The binder covers a patch of helices and an adjoining loop on a DUF86 domain-containing protein from the Microgenomates group. This surface mixes charged side chains with aliphatic and aromatic ones. Plausible as they may be, all the structures and binding effects here are computed, not measured.

Target sequence: MLDRGMIDKRITKIQQELRYLEDFQDFTFDDVAKDYKTHHVVERIIEVVVGYAIDINQHLIVEQGKGNLPFDFKESFLLLEGLGIYPKEFAEKISKSVGLRNILVHGYTKLDEKKFYSSIKDCYRDYTQYCRYIIDYLKKTS

Starting design, a 70-residue minibinder and the first lead: MTKQEAKNKVMKVVIKARLQIAEEQDTPPPDIKDPKPMPEEQKEDVREALELAKEYVGDPDIIEFLERLL

Modelled complex:
């Protein structure tokens, strides 16, 4: 049975982290690249946001899905399109977050700073929209 | 049962266990390194999933995760 409380809690946590991430969107490339504390805070935010979304994805697919279950976390984002939660193009775009999260968690000694900087804006935009898609889906299934 | 049916049964147990542990330990499911054994009433589902994983799936990480739940 769908656990709406589990989903609502995680959506709230994602939205809280996105508010923190919003503060960094006006930072310049140099601001982020020069300040290791800023870099670590952003990495932590992205890790947490993607992790909570994976929990939501897996739960929805297990409880609402009619096809195959996801074998990996990237597939968990892709299969939500089959539930009618968001379009294929969005599913493909946001599923790339799994790769980003894995790079950040493993702590590469040299990360492409331009790619890291662009991920702040991409993550904020995509996960703001992700939350809206999930909320709208829950309203339609109530 | 088909390989895909077995894989789905295995992944259902794996996902449900990971989400339960995530709630209990405040840990996102990707990296549960040291799961505690499941309550006894849940262990039969884990044993069944483990046998299916060994026979049809063969993924060593999934097998190891299920073994740690027992």

## Variant 1

Q: Evaluate L19R+P30W: is it predicted to be a better binder, a worse binder, or equivalent?

A: A far worse binder, with no reliable placement on the target. In the starting design, L19 of helix 1 rests against the target's M6, D55, Q58 and H59, while loop residue P30 meets the target's I54, F73 and R101. Both replacements are bulkier and may crowd these sites.

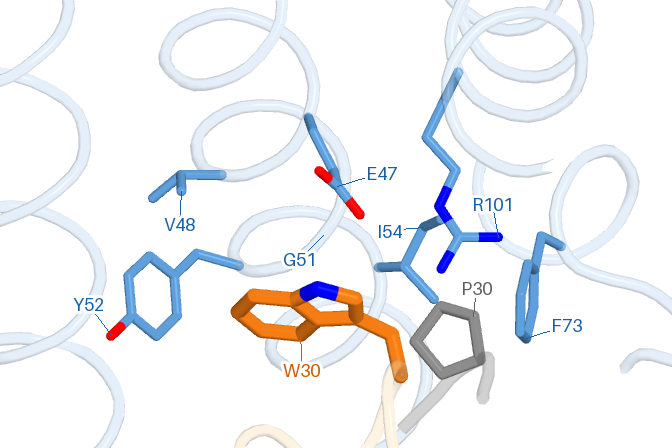
P30W near the target's I54, F73 and R101, with the old side chain gray, the new one orange and target residues blue. In every panel, a dashed line is a polar contact in that particular model; the text follows the consensus of the predictions, so the two can differ.

## Variant 2

Q: Is N8P+L19V+P30F a predicted upgrade over the current lead?

A: No, it's a steep downgrade, and its docking is uncertain. The binder's N8 hydrogen-bonds to the target's N68 and L69 backbone. Proline cannot donate those bonds and tends to break helices. Valine also shortens the reach of binder position 19, and phenylalanine enlarges position 30, so several causes are possible.

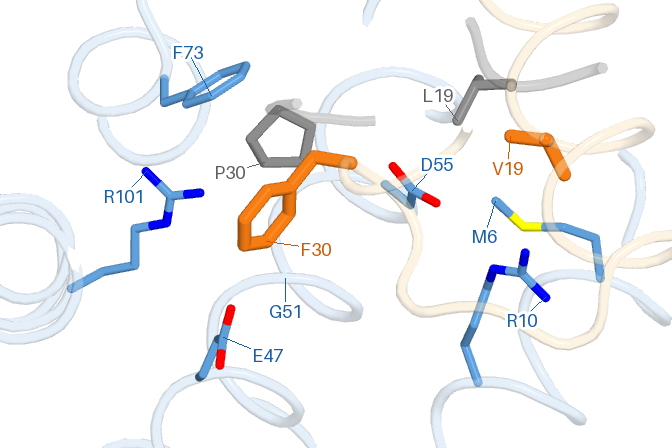
P30F and L19V, with the target's M6, D55, F73 and R101.

## Variant 3

Q: Is the E23N+D26E variant predicted to bind worse than the current lead?

A: No, they're comparable, and the lead stays. At binder position 23 in helix 1, salt bridges to the target's K9 and R10 give way to a hydrogen bond with R10. Loop position 26 has no lasting contact in either form. The salt bridges seem dispensable, perhaps because water competes for them.

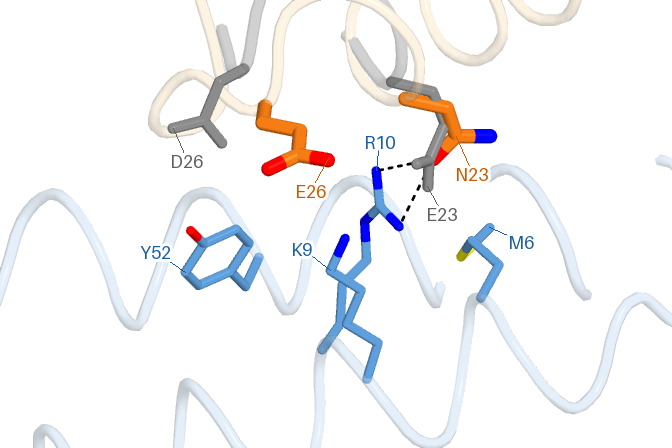
E23N and D26E beside the target's K9 and R10.

## Variant 4

Q: Evaluate N8M+E23Y+D31I: better, worse or equivalent in predicted binding?

A: Much worse, with no trustworthy bound arrangement. Methionine cannot reproduce the binder's N8 hydrogen bonds, tyrosine removes the E23 charge, and isoleucine cannot form the salt bridge from loop residue D31 to the target's R101. Losing so much polar pairing at once may be the problem.

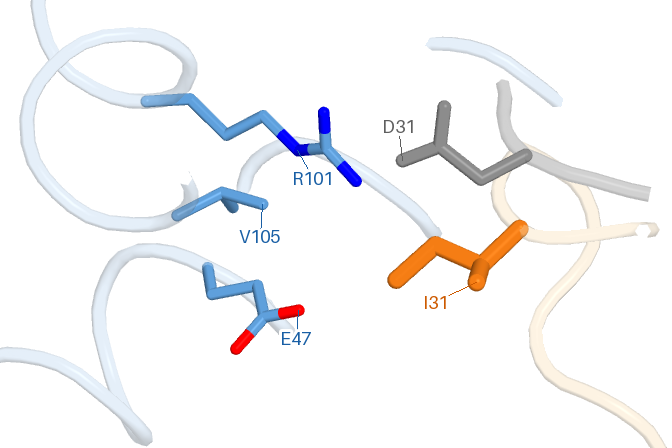
D31I laid onto the earlier design's pose, near the target's E47, R101 and V105.

## Variant 5

Q: Is K7Q+L19N+A22V expected to be an upgrade for binding?

A: No, it's a large downgrade. All three sit in helix 1. V22 gains packing against the target's R10, but Q7 only grazes the target's F71, and N19 has faint contacts where leucine fitted closely. The binder shifts, losing its I15 contact with the target's P70 and its K16 contact with V62. New loop contacts apparently cannot offset a looser helix.

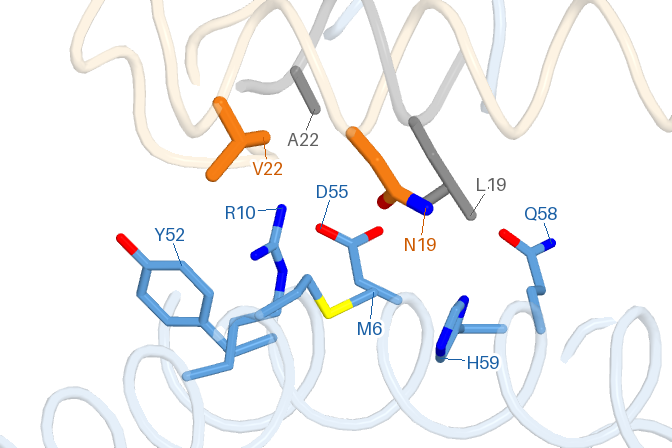
L19N and A22V among the target's M6, R10, D55 and Q58.

## Variant 6

Q: Is the E23N+P28N variant worse in predicted binding than the current lead?

A: No, it's better, and it becomes the current lead. N23 again hydrogen-bonds to the target's R10. Loop position 28, previously without a steady partner, now lies against the target's G51 and Y52 and makes backbone-mediated hydrogen bonds with R44 and V48. That added grip may outweigh the packing lost by the binder's L19 and P30, though neither substitution is tested alone.

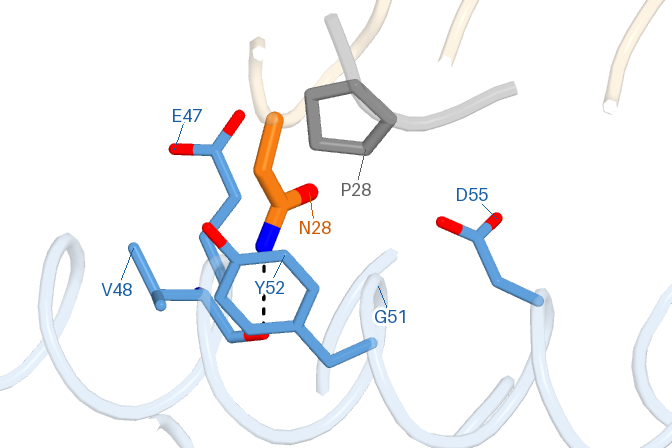
P28N beside the target's V48, G51 and Y52.

## Variant 7

Q: Evaluate I15N+R18E+D26Q: does the prediction make it better, worse or equivalent?

A: Far worse, and the complex is poorly defined. In the current lead, I15 of helix 1 nestles against the target's Q58, V62 and P70, a largely nonpolar spot that probably suits asparagine badly. The binder's R18 pairs with the target's D55 and Q58, so glutamate could bring repulsion from D55. Q26 also gives up the charge behind this lead's salt bridge to the target's K9.

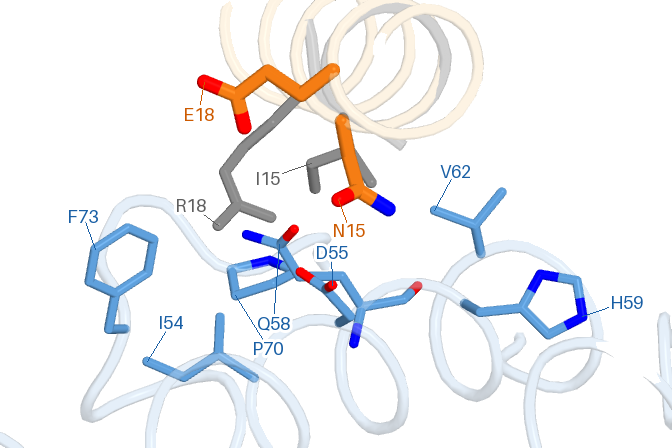
I15N and R18E laid onto the earlier design's pose, near the target's D55, Q58, V62 and P70.

## Variant 8

Q: Is A22E+D26E a predicted upgrade over the current lead?

A: No, it's a sharp downgrade with no dependable pose. The binder's small A22 just brushes the target's R10 and D55, so glutamate may be too large or too near D55's charge. D26E is tolerated in variant 3, but there position 26 has no salt bridge to disturb, so it too could contribute.

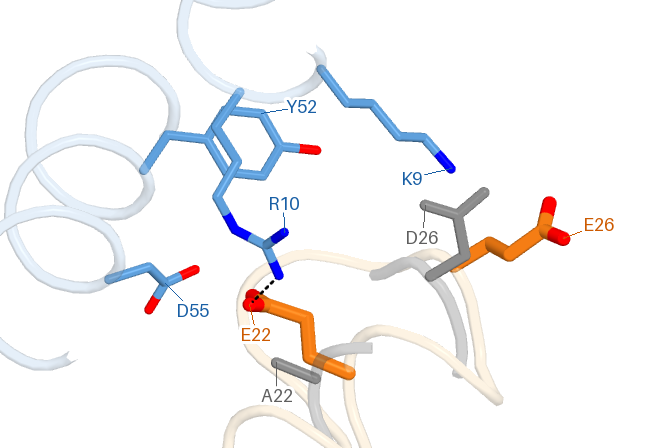
A22E and D26E near the target's K9, R10 and D55.

## Variant 9

Q: Is the I15R+D26E+P29D variant expected to bind worse?

A: Yes, much worse, and its placement is unresolved. Arginine brings a long, charged side chain to the binder position facing the target's V62 and P70. Meanwhile, the loop lengthens its salt-bridging D26 and loses the rigid P29, which only skims the target's R44. Any of these could unsettle the fit.

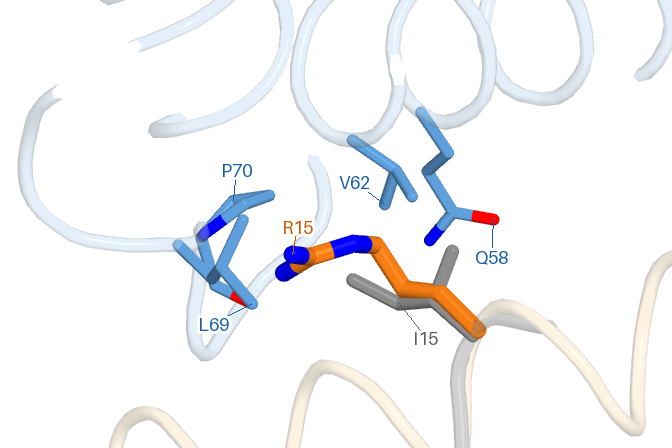
I15R laid onto the earlier design's pose, with the target's Q58, V62 and P70.

## Variant 10

Q: Evaluate M11F+I15V: a better, worse or equivalent predicted binder?

A: A far worse one, although both helix 1 positions stay hydrophobic. F11 keeps the target's F71 and adds P70, while the shorter V15 retains Q58 and V62 but loses P70. The binder's N8 also loses its hydrogen bond to the target's N68. Shape seems to matter here as well as hydrophobicity.

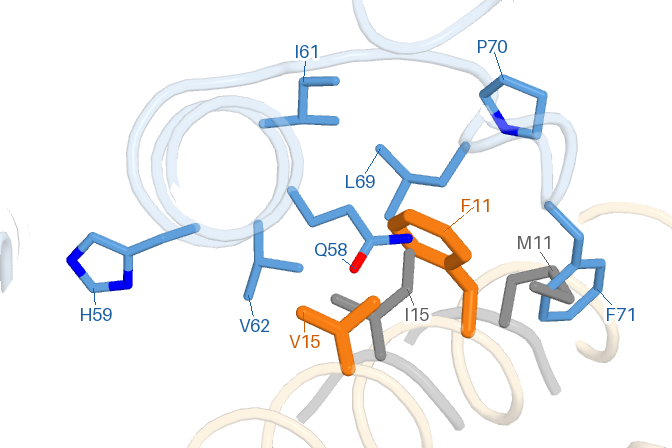
I15V and M11F against the target's Q58, V62, P70 and F71.

## Variant 11

Q: Is A22V+V57L an upgrade in predicted binding?

A: No, it's a major downgrade, and no convincing complex emerges. The binder's V57, in helix 2, touches the target's F71, while A22 sits lightly by the target's R10 and D55. Both substitutions add bulk and might push the helices out of place, but the contacts leave the cause open.

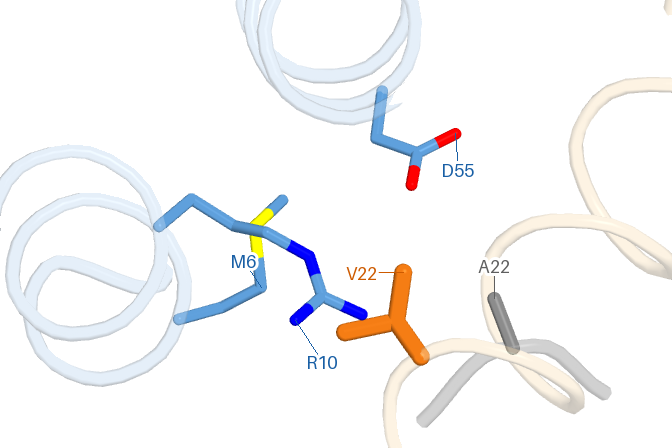
A22V near the target's M6, R10 and D55.

## Variant 12

Q: Is the K16Y+N28P+P29F variant predicted to bind worse than the current lead?

A: No, it's better, and it takes over as the current lead, keeping N23. Y16 in helix 1 retains the target's V62 and adds packing and a hydrogen bond with E63, a job suited to a ring bearing a hydroxyl. The restored P28 still covers the target's G51 and Y52, without asparagine's hydrogen bonds. F29 meets the target's F73, and its backbone bonds to D55.

As the binder shifts, its R18 trades the D55 salt bridge for contact with F73, and its P30 gains the target's G51 and I54. Broader packing plausibly explains the gain, which belongs to the three substitutions jointly.

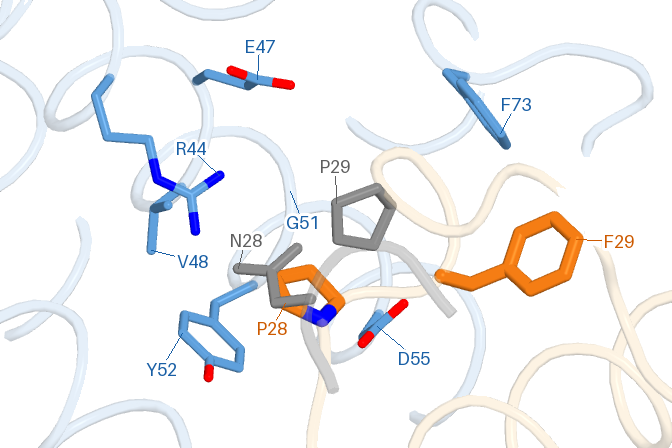
N28P and P29F with the target's G51, Y52, D55 and F73.

## Variant 13

Q: Evaluate K7I+I15L+R18E: is binding expected to be better, worse or equivalent?

A: Far worse. I7 loses the target's F71, L15 keeps only V62, and E18 gives up Q58 and F73 for a glancing contact with V105. The binder moves, and its M11 also leaves F71. Helix 1 appears to slip from its seat despite some new contacts.

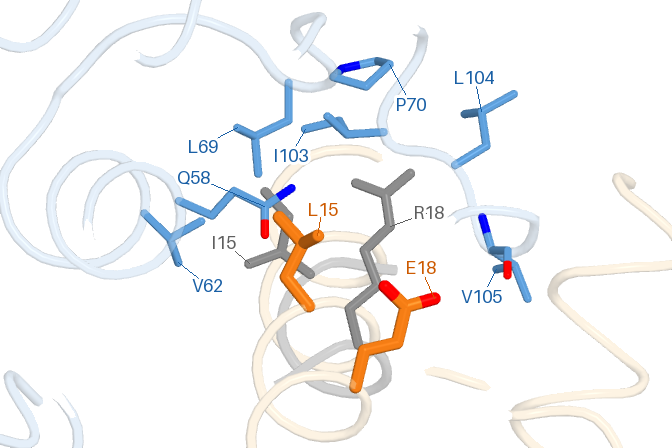
I15L and R18E near the target's Q58, V62, P70 and V105.

## Variant 14

Q: Is K9I+N23D+E44K a predicted upgrade?

A: No, it's a downgrade, though a more moderate one. Binder positions 9 (helix 1) and 44 (helix 2) have no stable target partner before or after. D23 forms salt bridges with the target's K9 and R10, but the pose moves, costing the binder's F29 its backbone bond to D55 and its R18 the contact with F73. As in variant 3, an acid at position 23 shows no evident advantage.

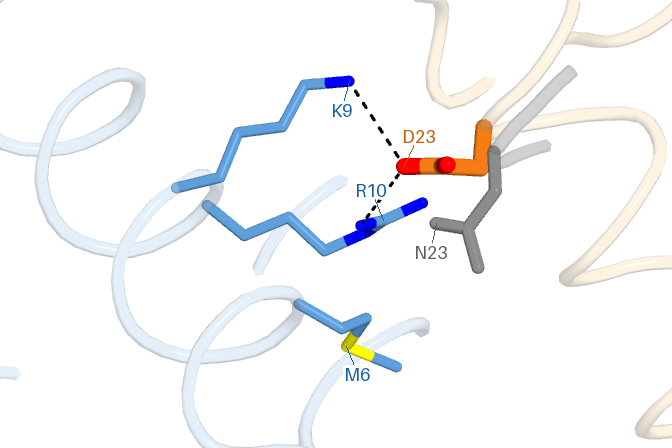
N23D beside the target's M6, K9 and R10.

## Variant 15

Q: Is the M11W+I15S+L19E variant worse in predicted binding?

A: Yes, far worse, with no credible docking. These residues line one face of helix 1. Tryptophan may crowd the target's L69 and F71, serine is too small to fill isoleucine's space, and glutamate puts a negative charge where leucine touches the target's acidic D55.

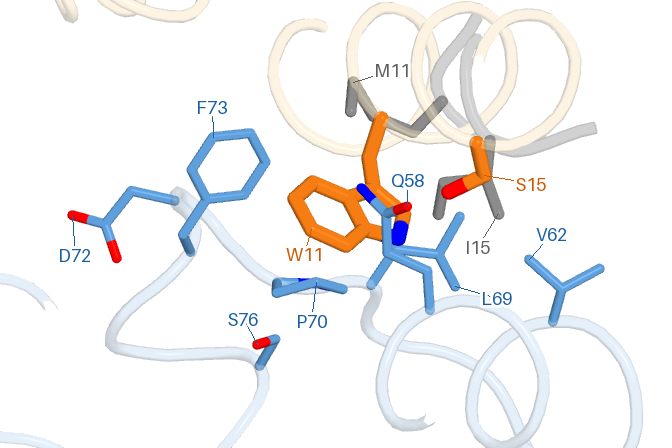
M11W and I15S near the target's Q58, V62, L69 and P70.

## Variant 16

Q: Evaluate K12S+R18K: better, worse or equivalent as a predicted binder?

A: Much worse. The binder's K12, in helix 1, leans on the target's L69, which serine hardly reaches. K18 keeps its charge but loses arginine's hydrogen bond to the target's Q58 and its packing on F73. Contacts from the binder's N8, I15 and P30 also drop away. Side-chain reach and arginine's flat tip may both matter.

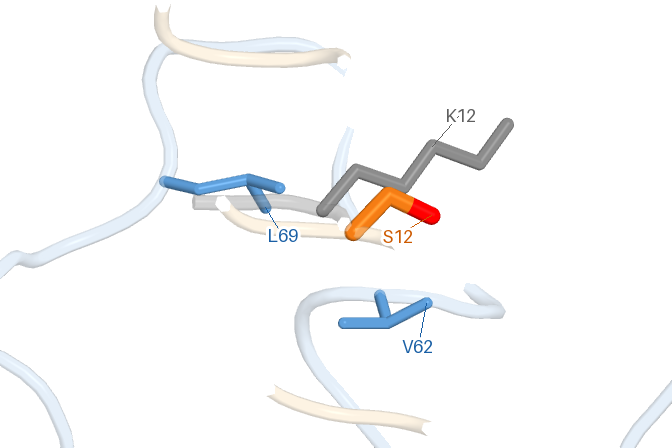
K12S beside the target's V62 and L69.

## Variant 17

Q: Is K7F+M11W+I15Q expected to be an upgrade over the current lead?

A: No, it's a large downgrade. F7 and W11 leave the target's F71 and meet L104, with W11 spreading across Q58, V62, L69, P70 and I103 too. Q15 swaps its packing for a hydrogen bond to the target's Q58. The binder shifts, and its N8 loses its hydrogen bonds. Tryptophan's broad contact apparently cannot replace the original fit.

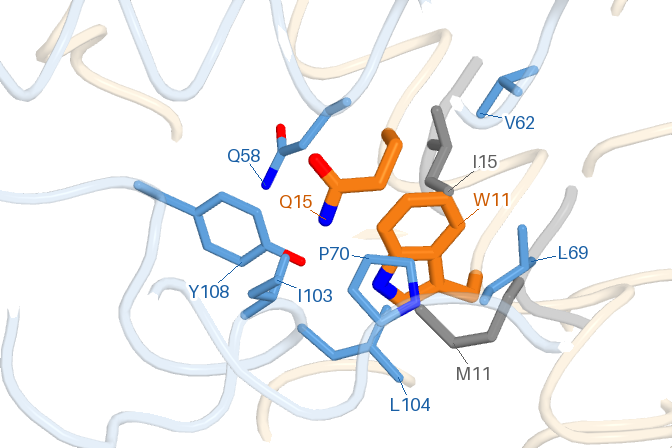
M11W and I15Q among the target's Q58, V62, P70 and L104.

## What the target wants

The best design is variant 12, which differs from the start by K16Y+E23N+P29F. It is predicted to bind far better, with a confidently modelled interface.

Final sequence: MTKQEAKNKVMKVVIYARLQIANEQDTPFPDIKDPKPMPEEQKEDVREALELAKEYVGDPDIIEFLERLL

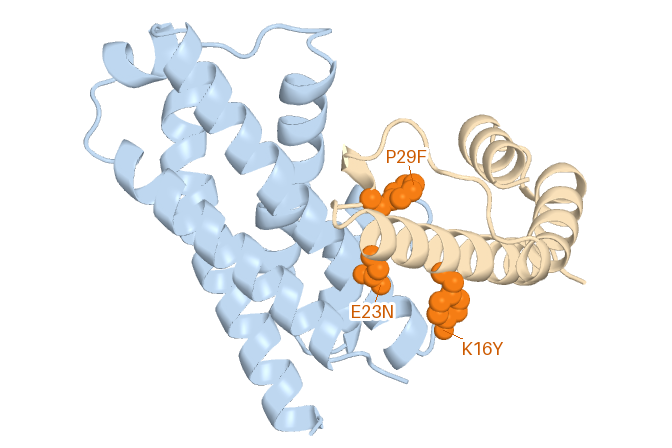
The final complex, with the target pale blue, the binder pale orange and side chains that differ from the start as orange spheres.

Because every variant combines substitutions, preferences at single positions remain inferences. The predictions favor a closely fitted helix 1. That means hydrophobic M11, I15 and L19 along the target's L69, F71, V62, P70 and H59, and long K7 and K12 side chains against its F71 and L69. The binder's V57, D59 and I62 also surround F71. Polar anchors come from the binder's N8 at the target's N68 and L69, and from its R18 at Q58.

They also favor aromatic Y16 by the target's V62 and E63, together with a P28, F29 and P30 loop covering the target's G51, Y52, I54 and F73. Neutral N23 suffices at the target's R10, while the binder's acidic D26 and D31 pair with the target's K9 and R101.

The predictions argue against replacing the binder's I15, R18 or L19, even conservatively, and against enlarging its M11, A22 or P30. Extra salt bridges or bulk tend not to pay when the established contacts slip.